# Designing a minibinder against a Streptomyces glyoxalase

The target is a glyoxalase from Streptomyces.

Target sequence: MAVLKTYARLWTDDLDQALPLLEELTGEEPHLRLAFEQVALAAVGNFLVIAGPAEERARYSHASATVVVDDLDALLATLTSAGATVTTPTTGGPTGRFLYARHADGAEIEYVEWTPELVRRIIPG

Starting binder sequence: SNPEKNESANSPEDDEFYRDLYINQLLEILGISEEKQEEIRKVLEGLTLLQAHEAFRRGRKIVEAAAAKNFSDEEIYRRVMAMAEEVLNQ

Predicted starting complex, target first:
């Protein structure tokens, strides 16, 4: 089991206003732009920007990070052994399978196993 | 930002990639036979990117209901096919 990528989550009402600074800071263009439920998502560098009306983006403000792993089941076993609580059980999203877990210390993180196609597109080598 | 606006900012090649992501992931989460998936796919392949996103969103709701109410594979198929045809026509 390996962590492939970690994103700091950011919340905004306007994706297009938020992105230029992040592109300048990272020197990269967004490598992922899609929608999920009622929010727009964009990933640039190690930032995941979650955009939408305040009520909609607030649904995602409980988690500080999104962490992409190559084996979500192995990750879940590790988290459980460490005393984490699953707050959203494994389910399917547009990029692959995901869950939310709250660590014993209170940190809440979204853990995602991307589809093989998305891994090949975004993760080097 | 509006999810629909964000998706329309992609290149035409990216639009096809994301459309296919939504379609493939919708079929993946249904958990029904490949034969039934293939029938639904024929309708889904007519969708635009924005329609595919809507179909995926509504499909997730059907899967949630199926888990809560223990729908048969045939019931999942019937609901998803009806939804897909409805989205195609909007």
């Amino acid at each position: 089991m390996a962590v492939l990528k970690t994103y700091a989550r950011l919340w905004t009402d306007d994706l297009d206003q938020a992105l230029p600074l992040l592109e300048e800071l990272t020197g990269e263009e967004p490598h992922l732009r899609l929608a999920f439920e009622q929010v727009a998502l964009a990933a640039v560098g190690n930032f995941l920007v979650i955009a939408g009306p305040a009520e909609e983006r607030a649904r995602y403000s409980h988690a500080s990070a999104t962490v992409v792993v190559d084996d979500l089941d192995a990750l879940l076993a590790t988290l459980t052994s460490a005393g984490a609580t699953v707050t959203t059980p494994t389910t399917g999203g547009p990029t692959g399978r995901f869950l939310y877990a709250r660590h014993a210390d209170g940190a809440e993180i979204e853990y995602v196993e991307w589809t093989p196609e998305l891994v090949r597109r975004i993760i080097p080598g | 930002s509006n999810p629909e606006k964000n998706e329309s900012a992609n290149s035409p090649e990216d639009d096809e990639f994301y459309r296919d992501l939504y379609i493939n992931q919708l079929l993946e989460i249904l958990g029904i036979s490949e034969e039934k998936q293939e029938e639904i796919r024929k309708v889904l392949e007519g969708l635009t990117l924005l329609q595919a996103h809507e179909a995926f969103r509504r499909g997730r709701k059907i899967v949630e209901a199926a888990a809560a109410k223990n729908f048969s594979d045939e019931e999942i198929y019937r609901r998803v096919m009806a939804m897909a045809e409805e989205v195609l026509n909007q």

However plausible they look, the structures and binding effects described here are computed predictions, not measurements.

## Helix 1 and the target strand around R33

The first design, K5H, is predicted to leave binding about the same. K5, in the binder's helix 1, forms a salt bridge with target D16, whereas histidine finds no steady partner. The salt bridge therefore seems to contribute little, and the starting sequence remains the current lead.

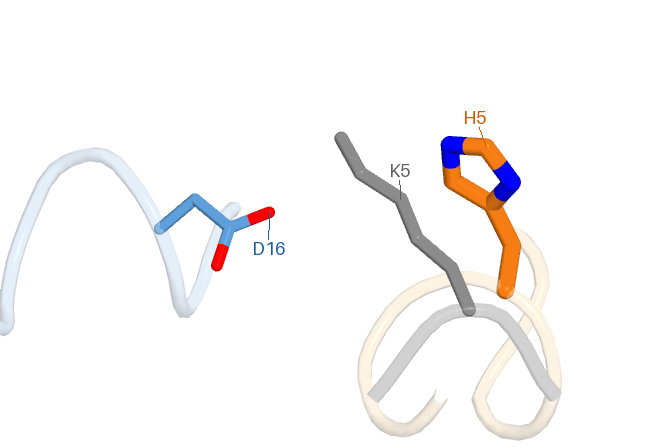
K5H beside target D16, with the old side chain in gray, the new one in orange and the target in blue. The close-ups each come from a single predicted structure, whose polar contacts are dashed; some don't hold up in repeat predictions, and the text doesn't count them.

E7L is predicted to improve binding greatly. The helix 1 glutamate rests against target L34 and A35 and hydrogen-bonds to the A35 backbone. Leucine gives up that bond but keeps both neighbors. A hydrocarbon side chain probably suits this nonpolar patch better than a carboxylate, which is costly to remove from water. This design becomes the current lead.

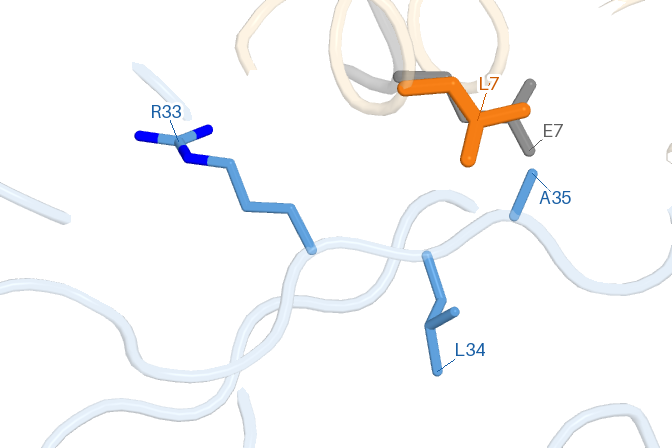
E7L with target R33, L34 and A35.

Adding K5G+N6S+Y18Q is predicted to impair binding severely. In the current lead, binder N6 hydrogen-bonds to target R33 and the backbones of L34 and L41, while binder Y18, in helix 2, lies along target L32 to L34. The variant cannot be placed reliably, so its contacts are unknown. Shorter side chains may fail to reach the strand, and glycine may loosen the helix, but these effects cannot be separated.

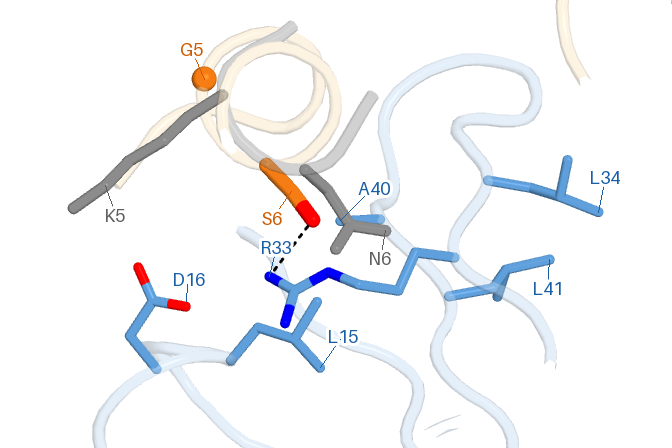
K5G+N6S near target L15, D16, R33, L34, A40 and L41.

## Helices 2 and 4, facing target P94 and R121

N2E+D14N+F56M is also predicted to impair binding heavily. Before the change, binder N2 only grazes target A40, binder D14 forms a salt bridge with target R121, and binder F56 sits against target F36, G93 and P94. No dependable complex emerges afterward. Losing the charge or the aromatic ring could matter, though no single mutation can be blamed.

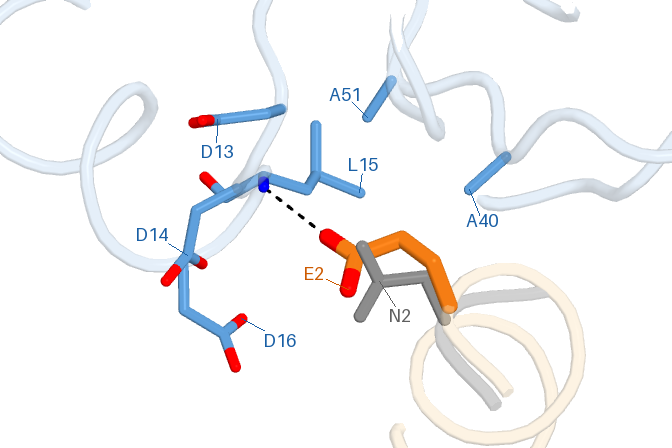
N2E among target D13 to D16, A40 and A51.

On its own, F56T is predicted to impair binding sharply. Threonine at this helix 4 position keeps none of the phenylalanine's contacts with target F36, G93 and P94. Nearby, binder L21 leaves target P94, and binder Q25 loses its hydrogen bond to the target G93 backbone. Glycine and proline offer a surface that a flat ring covers well, and threonine is probably too short to substitute.

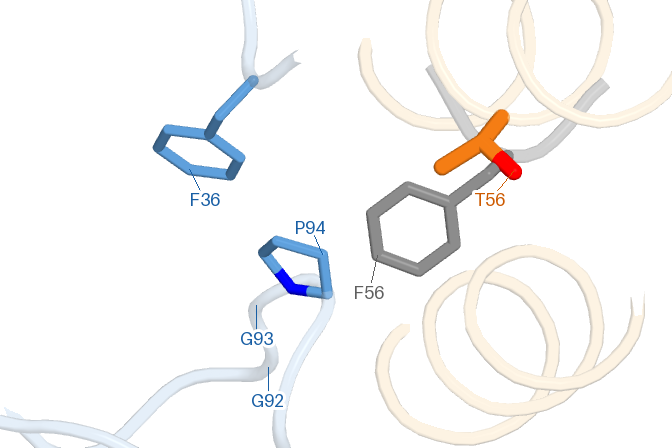
F56T opposite target F36, G92, G93 and P94.

The helix 4 combination H53I+F56T+R60Y is predicted to impair binding greatly. In the current lead, binder H53 touches target A35, while binder R60 lies against target F36, pairs with E37 and hydrogen-bonds to the G92 backbone. The variant's placement is uncertain. F56T is damaging enough alone that this design says little about the other two mutations.

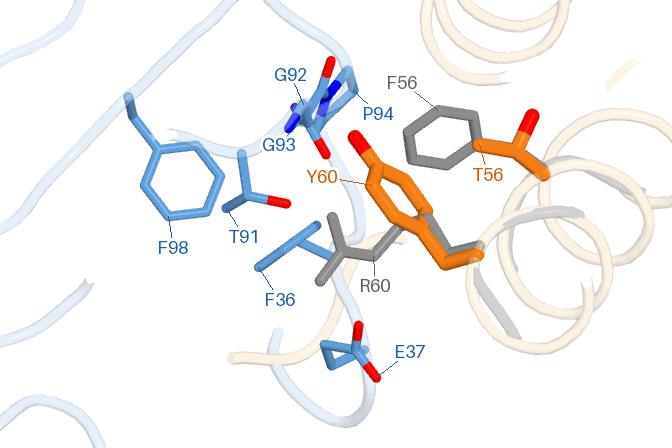
F56T+R60Y, overlaid on the current lead's pose, with target F36, E37 and T91 to P94.

With F17E, the design is predicted to suffer severely impaired binding. F17, in binder helix 2, nestles against L118 and R121 of a target helix, and the glutamate variant has no trustworthy bound arrangement. Glutamate could in principle pair with the arginine, but the result suggests that the site needs a broad nonpolar surface more than another charge.

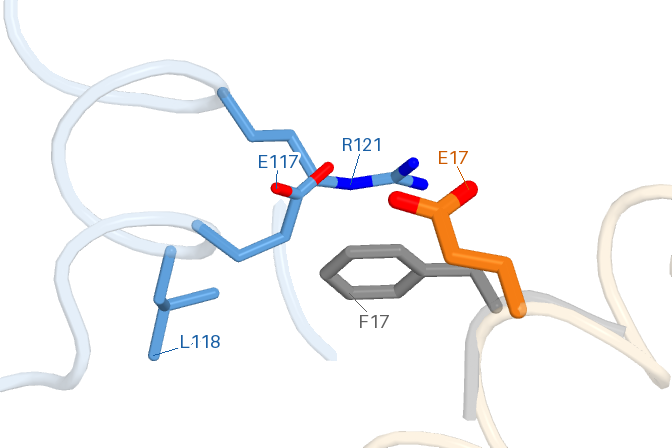
F17E, overlaid on the current lead's pose, beside target E117, L118 and R121.

Together, P3L+K5A+R60M are predicted to impair binding strongly. Binder position 3 shifts from target A35 and V39 to V39 and A40. Alanine cannot keep the salt bridge to target D16, and methionine loses target F36 and E37, only brushing G92. Binder N6 also rearranges its hydrogen bonds, so the cost could arise in helix 1, helix 4 or both.

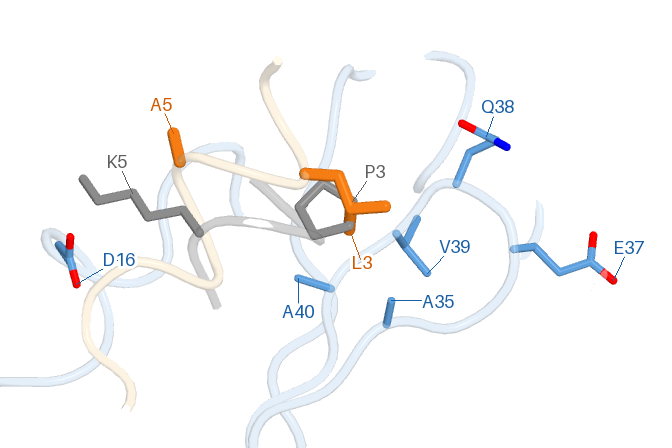
P3L+K5A with target D16, A35 and E37 to A40.

F56E is predicted to impair binding by a wide margin. Like threonine, glutamate makes no lasting contact where the ring meets target F36, G93 and P94. Binder L21 again parts from target P94, and binder R60 loses its salt bridge to target E37. Both substitutions suggest that the ring supports neighboring contacts as well as making its own.

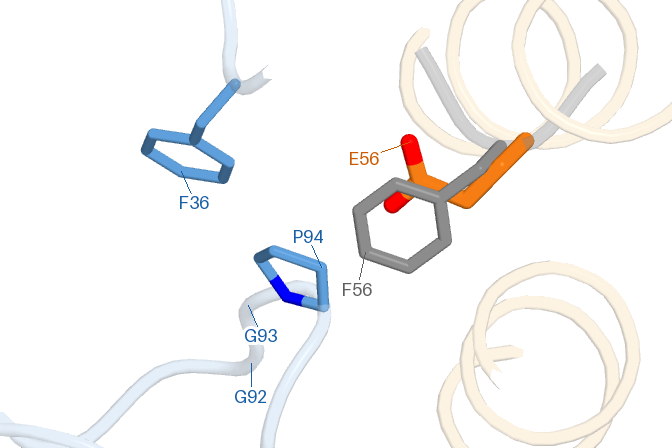
F56E facing target F36, G92, G93 and P94.

## Helix 1, the following loop and the target's R33 to V39 stretch

The mutation N10L is predicted to impair binding. N10, in the binder loop after helix 1, hydrogen-bonds to the backbone of target R33. Leucine's side chain cannot make that bond and finds no steady packing in exchange, while binder N6 also loses its hold on R33. An exposed backbone group apparently calls for a polar partner.

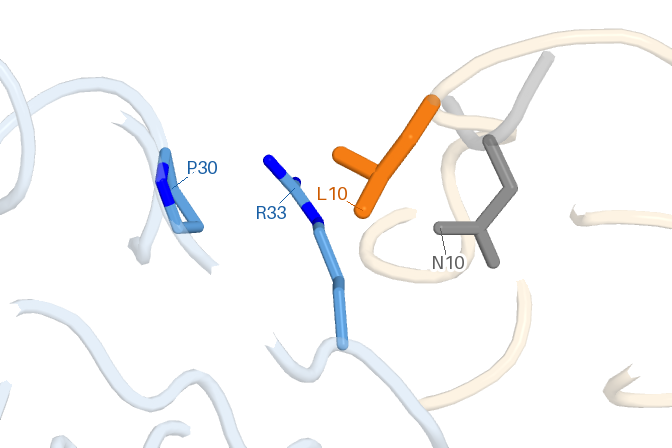
N10L near target P30 and R33.

N10E+F17R+H53V is predicted to impair binding drastically. It replaces the binder residues that meet the target's R33 backbone, its L118 and R121 patch, and A35, and it yields no reliable complex. Arginine at binder position 17 could be repelled by target R121, but the other mutations may share the blame. The current lead still carries only E7L.

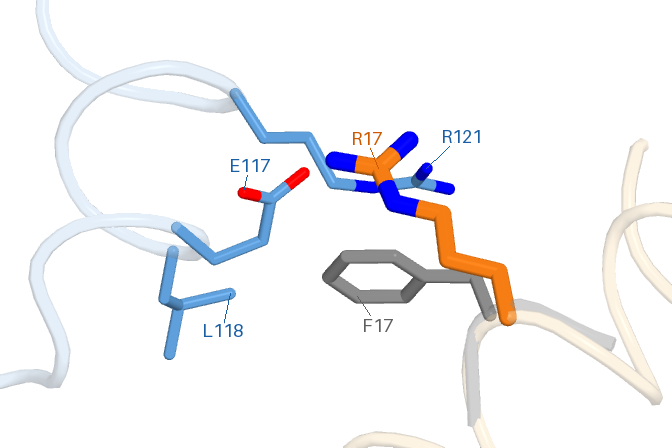
F17R, overlaid on the current lead's pose, with target E117, L118 and R121.

P3V is predicted to improve binding. Valine touches target A35 and V39 just as proline does, so its own contacts do not explain the gain. Elsewhere, binder N2 gains contacts with the target's L15 backbone and A51, and binder Y18 moves its hydrogen bond from the backbone of target R33 to that of H31. Removing proline's rigid ring may let the start of helix 1 settle more closely. The current lead is now P3V+E7L.

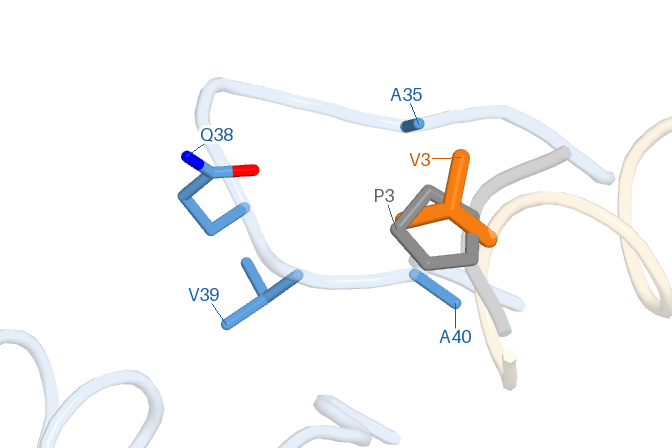
P3V against target A35, Q38, V39 and A40.

On that background, N2E+K5N+K61R is predicted to improve binding. Binder E2 keeps the hydrogen bond to the target L15 backbone and lies against target D14, A51 and G52, despite sharing that aspartate's negative charge. Binder N5 gives up the salt bridge to target D16. In helix 4, R61 forms a salt bridge with target E37, which lysine scarcely reaches. That pairing is a plausible source of the gain, but it is not tested alone. All three mutations join the current lead.

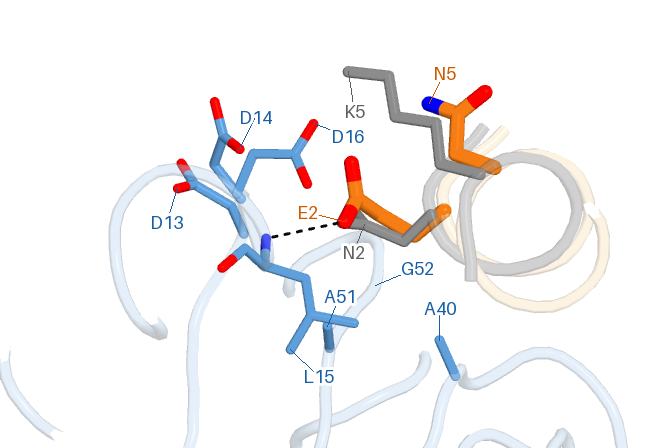
N2E+K5N near target D13 to D16, A51 and G52.

## Around target G92 and E37

I29L is predicted to make no appreciable difference to binding. The isoleucine in binder helix 2 rests on target G92, and leucine only skims it. This contact seems to tolerate a change of shape, and the current lead keeps I29.

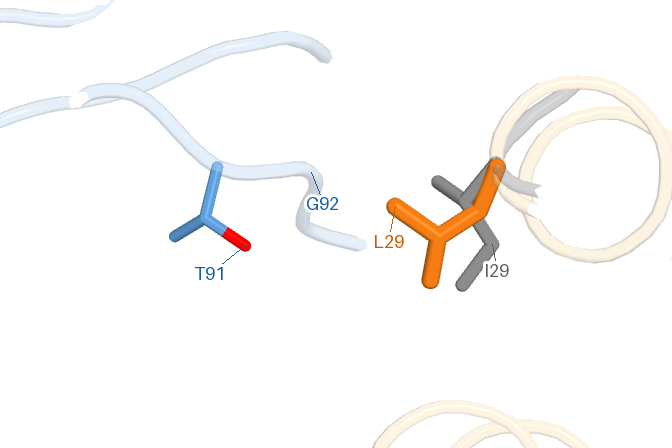
I29L next to target T91 and G92.

With R60M, predicted binding is essentially unchanged. Methionine stays against target F36 but loses the E37 salt bridge and the hydrogen bonds to T91 and the G92 backbone. Those polar contacts appear dispensable here, perhaps because binder R61 now also pairs with target E37. The earlier design containing R60M lacks R61, so this result does not settle the mutation's role there. The current lead retains R60.

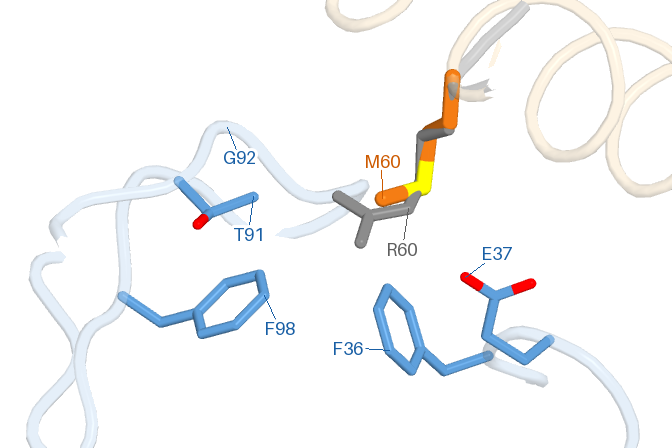
R60M with target F36, E37, T91, G92 and F98.

## The target's L34 and A35 patch and other contact sites

E2Y+L7V+N10F is predicted to impair binding. Binder Y2 spreads over target A40, A51, G52 and P53, and binder F10 touches target A35 instead of bonding to the R33 backbone. The shorter V7 no longer holds target L34 and A35, and binder N6 loses contact with target L15 and R33. The added aromatic packing seems not to repay these losses, although the mutations are not separated. The current lead stands.

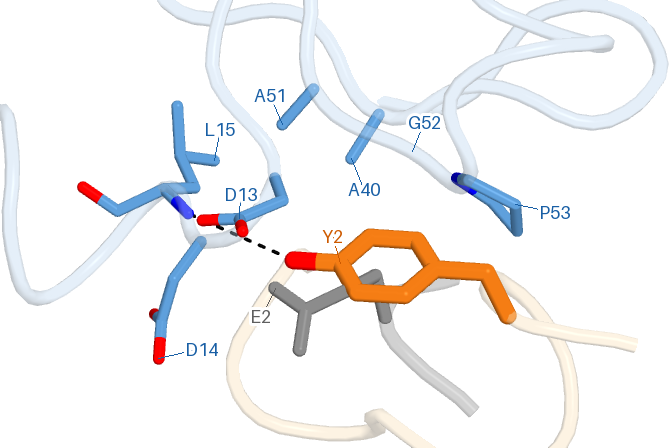
E2Y, with the old binder overlaid on the new pose, near target L15, A40, A51, G52 and P53.

L7I+D14G+F56Y is predicted to impair binding severely. In the current lead, binder L7 covers target L34 and A35, binder D14 pairs with target R121, and binder F56 covers target G93 and P94. The variant has no dependable placement. Glycine removes a charge and may destabilize helix 2, while isoleucine's branching or tyrosine's hydroxyl could disturb a close fit. The cause is unresolved, and none of these mutations is kept.

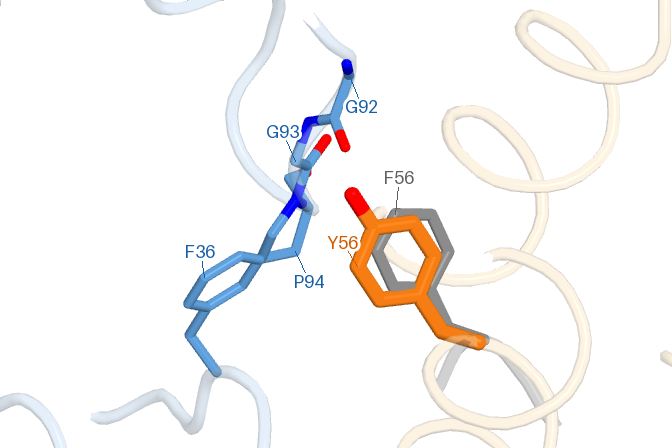
F56Y, overlaid on the current lead's pose, with target F36, G92, G93 and P94.

## The whole interface

The best design carries N2E+P3V+K5N+E7L+K61R, which together are predicted to improve binding greatly over the start.

Final sequence: SEVENNLSANSPEDDEFYRDLYINQLLEILGISEEKQEEIRKVLEGLTLLQAHEAFRRGRRIVEAAAAKNFSDEEIYRRVMAMAEEVLNQ

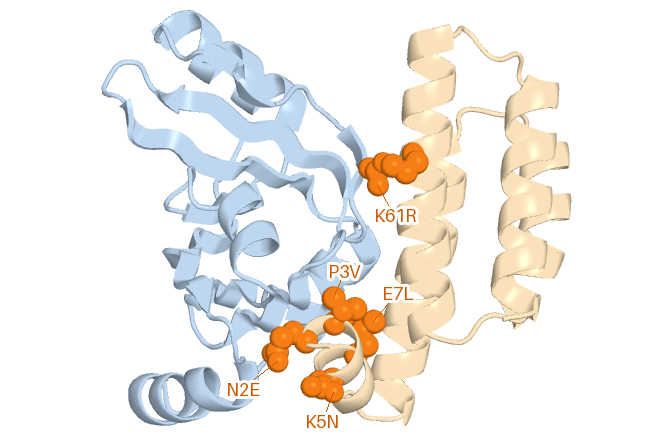
The final complex, with the target in pale blue, the binder in pale orange and the side chains that differ from the start as orange spheres.

The predictions favor a binder that covers three nonpolar sites: leucine at position 7 on target L34 and A35, phenylalanine at 17 on target L118 and the stem of R121, and phenylalanine at 56 on target G93 and P94. They also favor valine over proline at position 3, and asparagine at 10 to bond with the target backbone. Binder N6, D14 and Y18 look worth keeping, as does an arginine facing target E37, though that evidence comes from combined mutations. Binder positions 5 and 29 appear more tolerant, as does 60 when R61 is present. The changes to avoid are charged or small polar residues in place of either phenylalanine, glutamate at position 7, and a hydrophobic side chain at position 10.